A leucine in an exposed loop marked the binding site on the target, an ATPase, or possibly one domain of it, from unclassified Alphaproteobacteria. The starting design, an 83-residue helical minibinder, gathered several side chains around this leucine and laid its first helix across the neighbouring loops.

Target sequence: MKRFYKIVSIENVDSEWKILLDGKIVRTPMRSELTIPTEKLAAAIQTEWQDQNDMILPDTMPITQMMMTIIDRIRPNREKFLNEALGYLDTDLICYFADEPEIYAAEQKKHWLPILNWLRDFLKCEILTTNALAALTQAQPTHKVISDYISNLDELKFSVLYLTTLTTGSVLLPIAFIENAFTENEIFDATLAEDLIKDKIYLAETYGISPDQERRRKIVKNELSGSRQFLDLCL

Starting design: PKYPDFPKYELQRAFLEIMQKLHRYGVHGVDEDGFRIVAEEIDEDLVSLLRGIVEYLEENGFSDASMEYYRRFKKLLKVVEER

Predicted structure:
């Protein structure tokens, strides 16, 4: 779509921020008003719309896209998405260690154990792990602690948790990420520990990585980087 | 016996991915529409790993929790193979 506006402005009404393009309020794809809860987020979104050249390029507007996703998809489905995220607890990536080959197990321990230990201390709960090709079941007190934590998140942090859960395959990694206990690079490494060790074993120079693997790494990296930026703007 | 020629860690990752997809689409042993949606989202490589997981579990046994996932995995495999 060609850029059709000249002036991007901000309006605050009843503690809700809105972006205006030539005096008209920006709407989401589902036609809701784009309402923004903080001045920092509004300023960042204003900049994204101001910085568009001849064409409006959504991929250059991650904060706008996040807020539109929150309004159109997450907000109306909060309970459903809460239950979906909680369903990852018994299938959490960082709870399922390889036991062979040893180099895989060692790489997983390097990246996952520090995060698991921090989570156990922060949440005051047991977190079980396994190396079997079998489903594990976390204890009921652990389920309750995680459910209570997620239920008490504000909408912005909940949205980051939900989207990061889908991207990483872990409901636990987003907790450590949101609490700023671990950097986006540390969460990236934990998410892709297996891929990183494959690169070492198979000499990625010789065989390369597949287009699908490259796309997944880029998606995870961009999600974590954008989510950190978004969280910083919610303060 | 047709034991799959996959590393255990690949079977484990596929196991997690499939369990997560089944959960995401509400497949808790009830909804046939959810199985079709998941079947449409898994590629032939993941189908091969799914078949490997089913064979591995049948040969080596499973926990009570894995029994429920085994039933869903086997149903999913049947849905994929019938299309």
């Amino acid at each position: 779509m060609k850029r059709f506006y000249k002036i991007v402005s901000i309006e605050n009404v009843d503690s809700e921020w809105k972006i205006l393009l030539d005096g008209k309020i920006v709407r989401t794809p589902m036609r809701s008003e784009l309402t923004i809860p903080t001045e920092k987020l509004a300023a960042a979104i204003q900049t994204e719309w101001q910085d568009q050249n001849d064409m409006i390029l959504p991929d250059t507007m991650p904060i706008t896209q996040m807020m539109m996703t929150i309004i159109d998809r997450i907000r109306p489905n909060r309970e459903k998405f809460l239950n979906e995220a909680l369903g990852y607890l018994d299938t959490d990536l960082i709870c399922y260690f390889a036991d062979e080959p040893e180099i895989y197990a060692a790489e997983q321990k390097k990246h996952w154990l520090p995060i698991l230990n921090w989570l156990r201390d922060f949440l005051k709960c047991e977190i079980l792990t396994t190396n079997a090709l079998a489903a594990l079941t976390q204890a009921q007190p652990t389920h309750k602690v995680i459910s209570d934590y997620i239920s008490n998140l504000d909408e912005l942090k909940f949205s980051v948790l939900y989207l990061t859960t889908l991207t990483t395959g872990s409901v636990l990694l987003p907790i450590a990420f949101i609490e700023n206990a671990f950097t986006e690079n540390e969460i990236f490494d934990a998410t892709l520990a297996e891929d990183l060790i494959k690169d070492k074993i198979y000499l990625a120079e010789t065989y390369g990585i597949s287009p699908d693997q490259e796309r997944r790494r880029k998606i995870v990296k961009n999600e974590l980087s954008g989510s950190r930026q978004f969280l910083d703007l919610c303060l | 016996p047709k034991y799959p020629d996959f590393p255990k860690y690949e079977l484990q990752r596929a196991f997690l991915e499939i369990m997560q997809k089944l959960h995401r689409y509400g497949v808790h042993g009830v909804d046939e529409d959810g199985f079709r949606i998941v079947a449409e989202e898994i590629d032939e490589d993941l189908v091969s790993l799914l078949r490997g997981i089913v064979e591995y579990l049948e040969e080596n046994g499973f926990s009570d929790a894995s029994m429920e996932y085994y039933r869903r995995f086997k149903k999913l495999l049947k849905v994929v193979e019938e299309r």

All structures and binding outcomes were computational estimates, and none was measured. In each round, a set of swaps was made on the template, the best design up to that point. Residues numbered up to 83 belong here to the binder, and those from 84 upward, including that leucine, Leu133, to the target.

In round 1, predicted binding strength for Glu10→Lys/Gln20→Leu/Arg24→Leu was far lower than for the template. On helix 1, Gln20 had hydrogen-bonded to the backbone of the target's Thr91 and Gly169, and Arg24 had formed a salt bridge with Glu84. Both leucines merely rested against Tyr88, so the lost polar pairings were a likely cause. Position 10 had no lasting contact in either form, and Lys8 lost its hydrogen bond to Asn131.

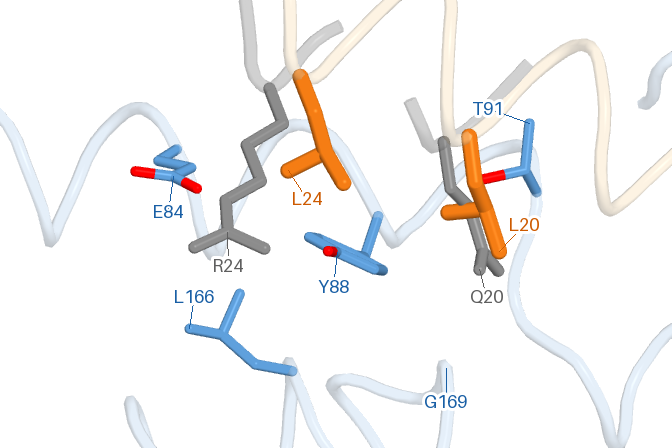
Gln20→Leu and Arg24→Leu near target Glu84, Tyr88, Thr91 and Gly169, with old side chains in gray, new ones in orange and target residues in blue. Only one of the repeated predictions is pictured each time, with dashes for its possible hydrogen bonds; the text goes by what most predictions agree on, which may be fewer bonds.

Per the model, Phe15→Met/Gln20→Ser, in round 2, probably impaired recognition of the target. Phe15 had covered Leu133, Ala134 and Ala135, whereas methionine exchanged Ala135 for Tyr96. Ser20 touched only Tyr88 and was presumably too short to make the glutamine's backbone hydrogen bonds. Leu16 also lost contact with Leu93.

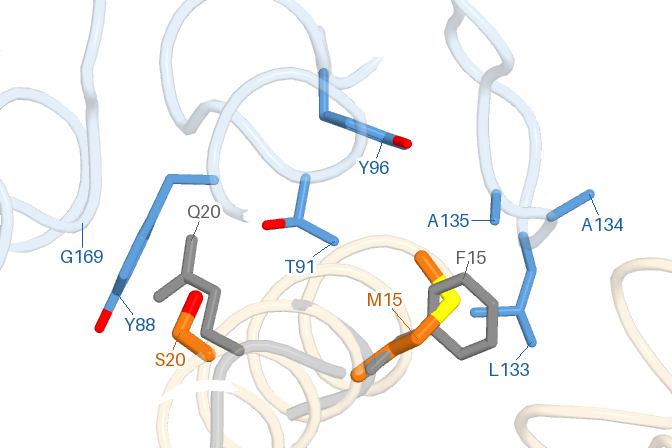
Phe15→Met and Gln20→Ser with target Tyr88, Thr91, Tyr96, Leu133 to Ala135 and Gly169.

The round 3 variant, Leu11→Ile/Met19→Ile/Ala65→Tyr, was expected to bind far less tightly than the template. The original residues had lain against Leu133, Thr91 and Ala135, respectively. No reliable complex emerged, so the new contacts could not be read. Branched isoleucines in helix 1 or a bulky tyrosine on helix 4 might have spoiled a close fit.

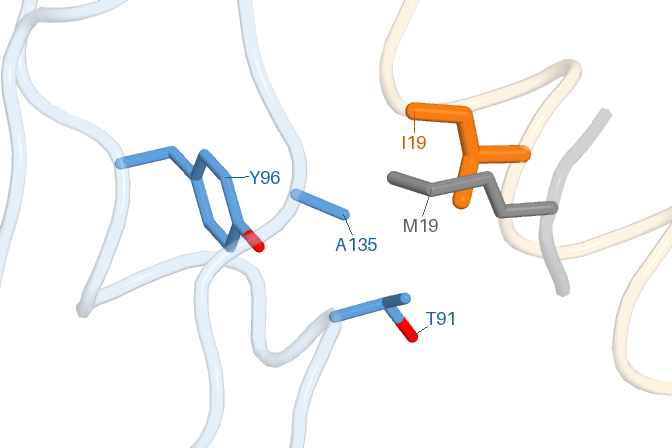
Met19→Ile beside target Thr91, Tyr96 and Ala135.

For Ser66→Thr/Glu68→Lys, in round 4, computed binding strength was higher than for the template, and both swaps were carried forward. On helix 4, threonine preserved the serine's hydrogen bond to the Ala135 backbone, while position 68 had no persistent contact before or after. Lys8 gained contact with Glu100, but Gln12 gave up its packing against Tyr96 and its hydrogen bond to Ala132. These changes did not clearly explain the gain.

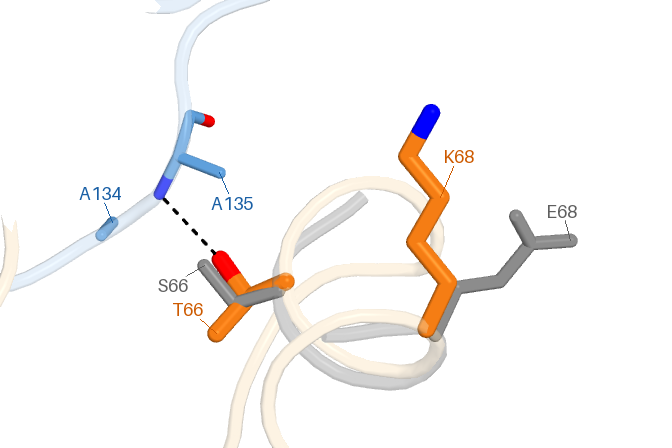
Ser66→Thr and Glu68→Lys, shown with target Ala134 and Ala135.

In round 5, the model suggested that Lys8→Arg/Met19→Leu/His23→Ser weakened recognition. Arginine kept the salt bridge to Asp99 but lacked the lysine's hydrogen bond to the Asn131 backbone. Leu19 touched Thr91 without reaching Tyr96 as methionine had, and Ser23 lost the histidine's contact with Gly87. Each swap thus removed something from helix 1, which a new salt bridge from Arg13 to Asp195 apparently did not offset.

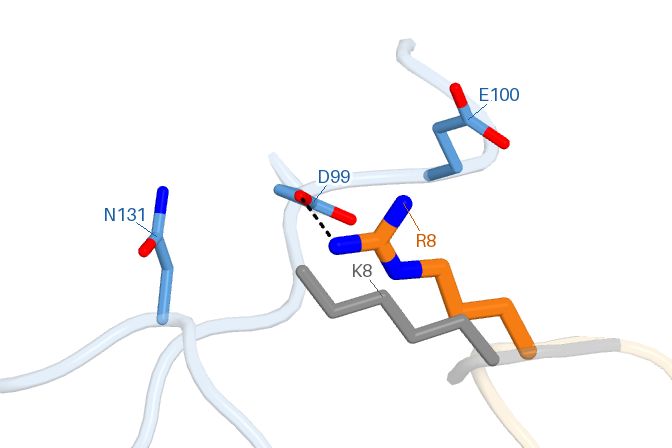
Lys8→Arg next to target Asp99, Glu100 and Asn131.

The Tyr9→His/His23→Val/Val79→Ile variant of round 6 was predicted to bind more tightly, and it became the template. His9 still lay against Pro101 and Tyr104, although the tyrosine's hydrogen bond to Tyr202 was gone. Val23 retained the contact with Gly87 and added Tyr88, whose ring offered a natural partner for a compact nonpolar side chain. Met19 also reached Ala135, while position 79 stayed off the interface. Better nonpolar packing was a plausible explanation, but no single swap could be credited.

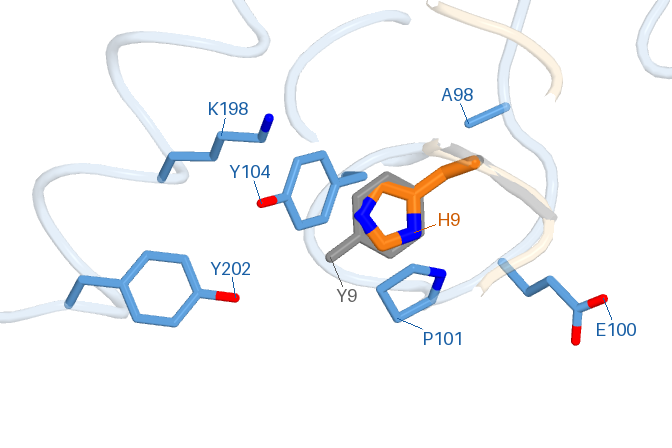
Tyr9→His among target Pro101, Tyr104, Lys198 and Tyr202.

With Met19→Arg/Phe35→Leu/Ala65→Lys, in round 7, modelled binding strength fell below that of the template. Arg19 preserved the methionine's packing against Thr91, Tyr96 and Ala135 and added a hydrogen bond to Tyr96, but it brought a charge into a largely nonpolar patch. Lys65 hydrogen-bonded to Thr137 instead of resting on Ala135 as alanine had, and Thr66 lost its bond to the Ala135 backbone. Position 35, on helix 2, made no stable contact.

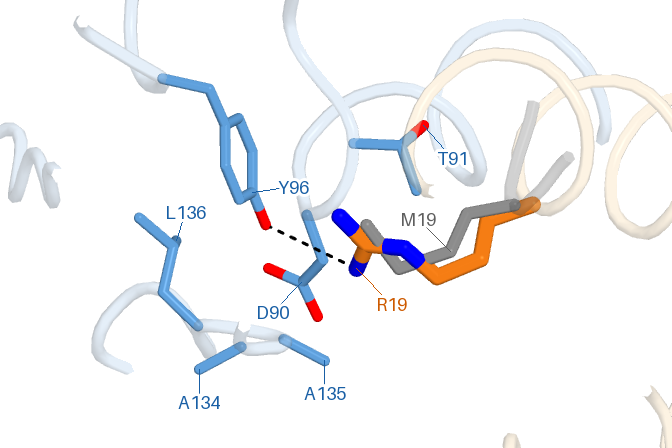
Met19→Arg with target Thr91, Tyr96 and Ala135.

Round 8 tested Met19→Arg/Ala65→Lys, which, according to the model, probably impaired recognition too. The Phe35 swap was therefore not needed for a decline. Arg19 again hydrogen-bonded to Tyr96 but no longer packed against it, and Lys65 only grazed Ala135 and Thr137. Although Arg24 picked up Leu166, Leu11 left Leu133 and Phe15 left Ala135, suggesting a looser hold on that loop.

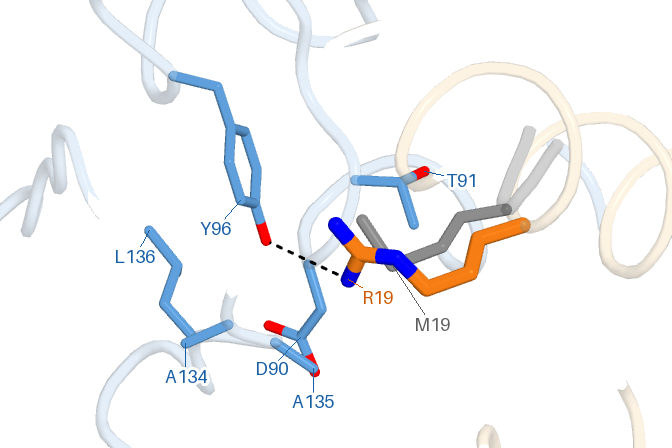
Met19→Arg between target Thr91, Tyr96 and Ala135.

In round 9, Met19→Arg/Leu46→Glu gave a variant expected to bind less tightly than the template. Arg19 kept the methionine's partners and bonded to Tyr96, yet both Phe15 and the unchanged Ala65 lost contact with Ala135. The arginine might have disturbed that loop even without Lys65. Position 46, on helix 3, did not engage the target, though a charge there could have affected the binder's fold.

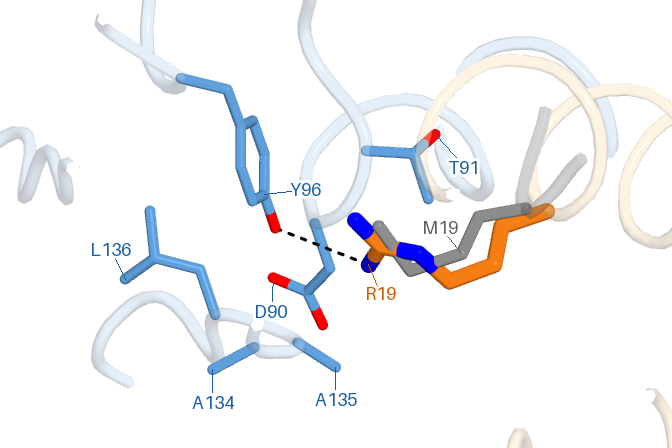
Met19→Arg near target Asp90, Thr91, Tyr96 and Ala135.

Predicted binding strength for Met19→Arg/Val54→Ile/Ala65→Lys, in round 10, was lower than for the template. Arg19 made the same contacts as in the preceding round, Lys65 shifted from Ala135 to Thr137, and Gln12 no longer lay against Leu133. Arg24 gained Leu166, but neither this nor the conservative swap on helix 3, away from the interface, appeared to compensate.

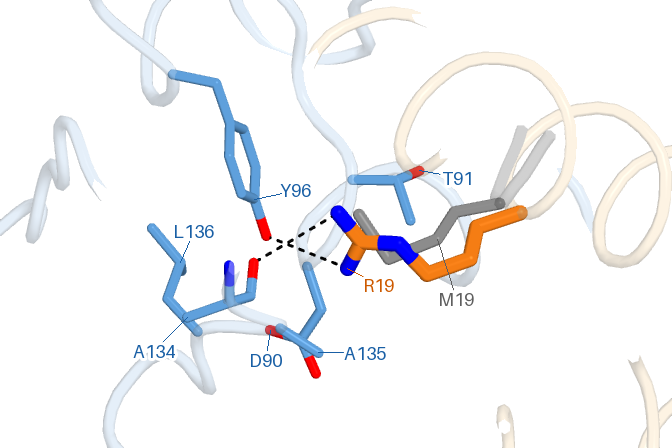
Met19→Arg alongside target Thr91, Tyr96 and Ala134 to Leu136.

Per the model, Phe6→Tyr/Met19→Arg/Ala65→Lys probably weakened recognition in round 11. Position 6, in a binder loop, held no lasting contact with either ring. Arg19 hydrogen-bonded to both Tyr96 and the Asp90 backbone, but lost the methionine's packing on Tyr96. Lys65 scarcely met the target and Thr66 lost its bond to Ala135, so the new polar contacts seemed a poor exchange.

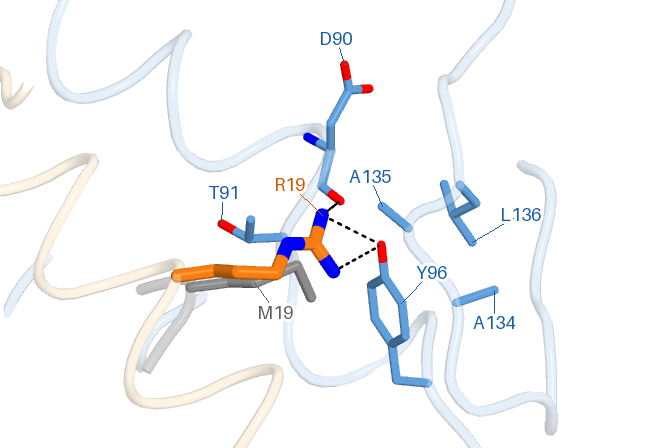
Met19→Arg with target Asp90, Thr91 and Tyr96.

The round 12 variant, Met19→Arg/Phe62→Ala/Ala65→Lys, was computed to bind less tightly than the template. Arg19 again bonded to Asp90 and Tyr96, while Lys65 stayed on Ala135, formed a salt bridge with Asp90 and hydrogen-bonded to Thr137. Even this richer network was evidently insufficient. Leu11 lost Leu133, and removing the ring of Phe62, a loop residue outside the interface, might have cost internal support.

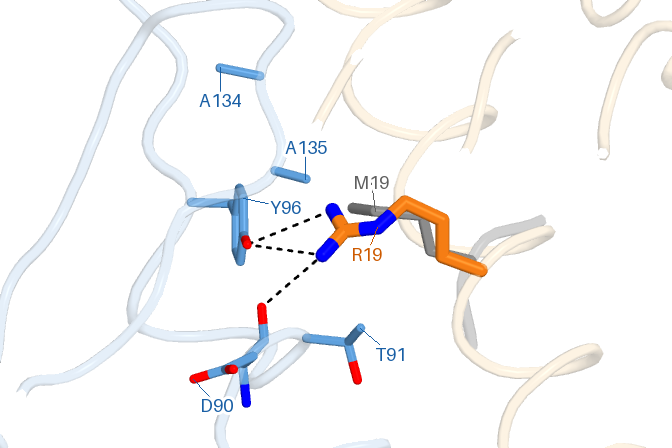
Met19→Arg amid target Asp90, Thr91, Tyr96, Ala134 and Ala135.

For Met19→Arg/Ile42→Leu, in round 13, modelled binding strength was far below that of the template. Arg19 bonded to Asp90 and Tyr96 as before, Ala65 lost Ala135, and position 42, in a loop, had no regular target partner in either form. Similar changes had accompanied smaller declines, so the contacts did not account for the size of this one.

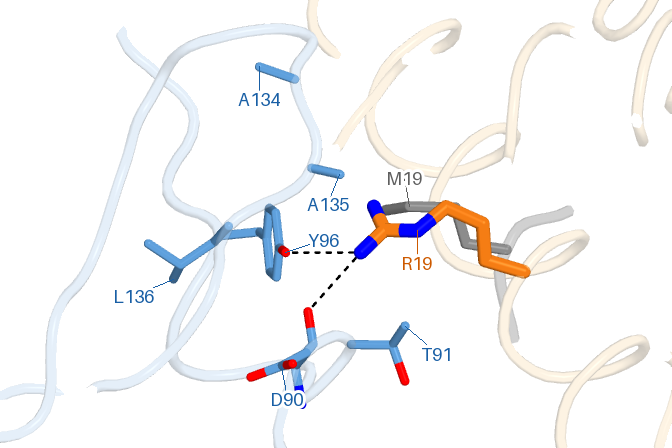
Met19→Arg facing target Asp90, Thr91, Tyr96 and Ala135.

In round 14, the model indicated that Gln12→Glu/Met19→Arg/Ala65→Gly severely impaired recognition. Gln12 had hydrogen-bonded to the Asn131 backbone. Glutamate still touched Leu133 and added Ala132, but it lost that bond and placed a negative charge near Asp99, where repulsion was likely. Arg19 repeated its polar contacts, while Gly65, lacking the alanine's methyl group, hardly reached Ala135. Leu11 lost Leu133, and Phe15 and Thr66 both lost Ala135.

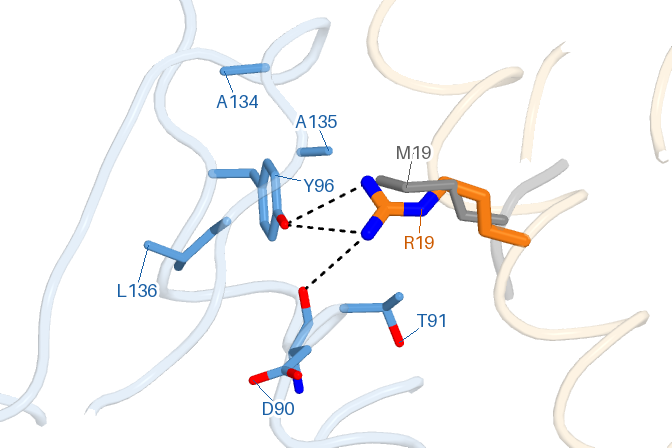
Met19→Arg with target Asp90, Thr91, Tyr96 and Ala134 to Leu136.

The Lys8→Asn/Tyr56→Ile variant of round 15 was predicted to bind far less tightly than the template, and it could not be placed on the target with confidence. Lys8 had engaged Asp99, Glu100 and Asn131, while Tyr56, on helix 3, had packed against Leu133. A short, neutral asparagine could not replace the salt bridge, and isoleucine offered less reach than tyrosine. Either loss might have been responsible.

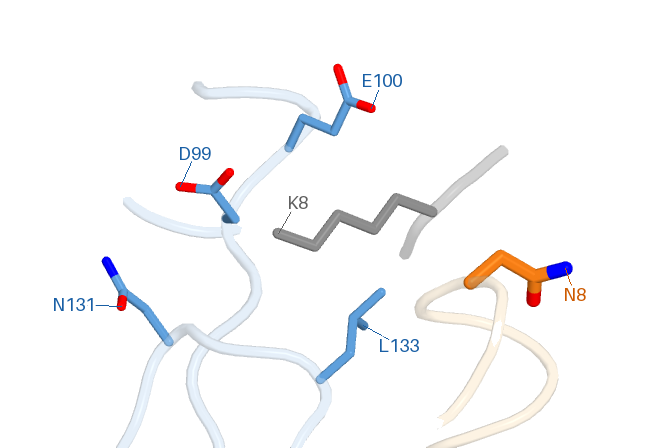
Lys8→Asn beside target Asp99, Glu100, Asn131 and Leu133.

The best design overall was thus the one from round 6, which carried Tyr9→His/His23→Val/Ser66→Thr/Glu68→Lys/Val79→Ile. Its interface was modelled with confidence, and its predicted binding was far stronger than that of the starting design.

Final design: PKYPDFPKHELQRAFLEIMQKLVRYGVHGVDEDGFRIVAEEIDEDLVSLLRGIVEYLEENGFSDATMKYYRRFKKLLKIVEER

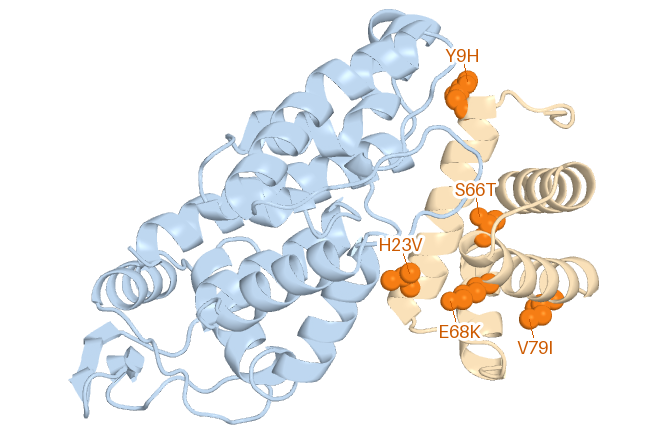
The whole final complex, with the target in pale blue, the binder in pale orange and the side chains that differ from the start as orange spheres.

Since swaps were always made in groups, preferences at single positions remained inferences. The predictions favored a close, mostly nonpolar fit around the target's Leu133 to Ala135, supplied by the binder's Leu11, Phe15, Tyr56, Tyr69 and a small Ala65, with a hydroxyl at position 66 bonding to the backbone. Along helix 1, they favored a ring at position 9 against Pro101 and Tyr104, Leu16 and a flexible, uncharged Met19 over Thr91 and Tyr96, and a compact hydrophobic residue at position 23 against Gly87 and Tyr88. The polar anchors were Lys8, paired with Asp99, Arg13, paired with Asp195, and the glutamines at 12 and 20, which hydrogen-bonded to the target's backbone. The predictions disfavored designs that replaced Gln20 or Lys8, put an acid at position 12, or introduced long, positively charged side chains at 19 and 65, even when these made additional hydrogen bonds.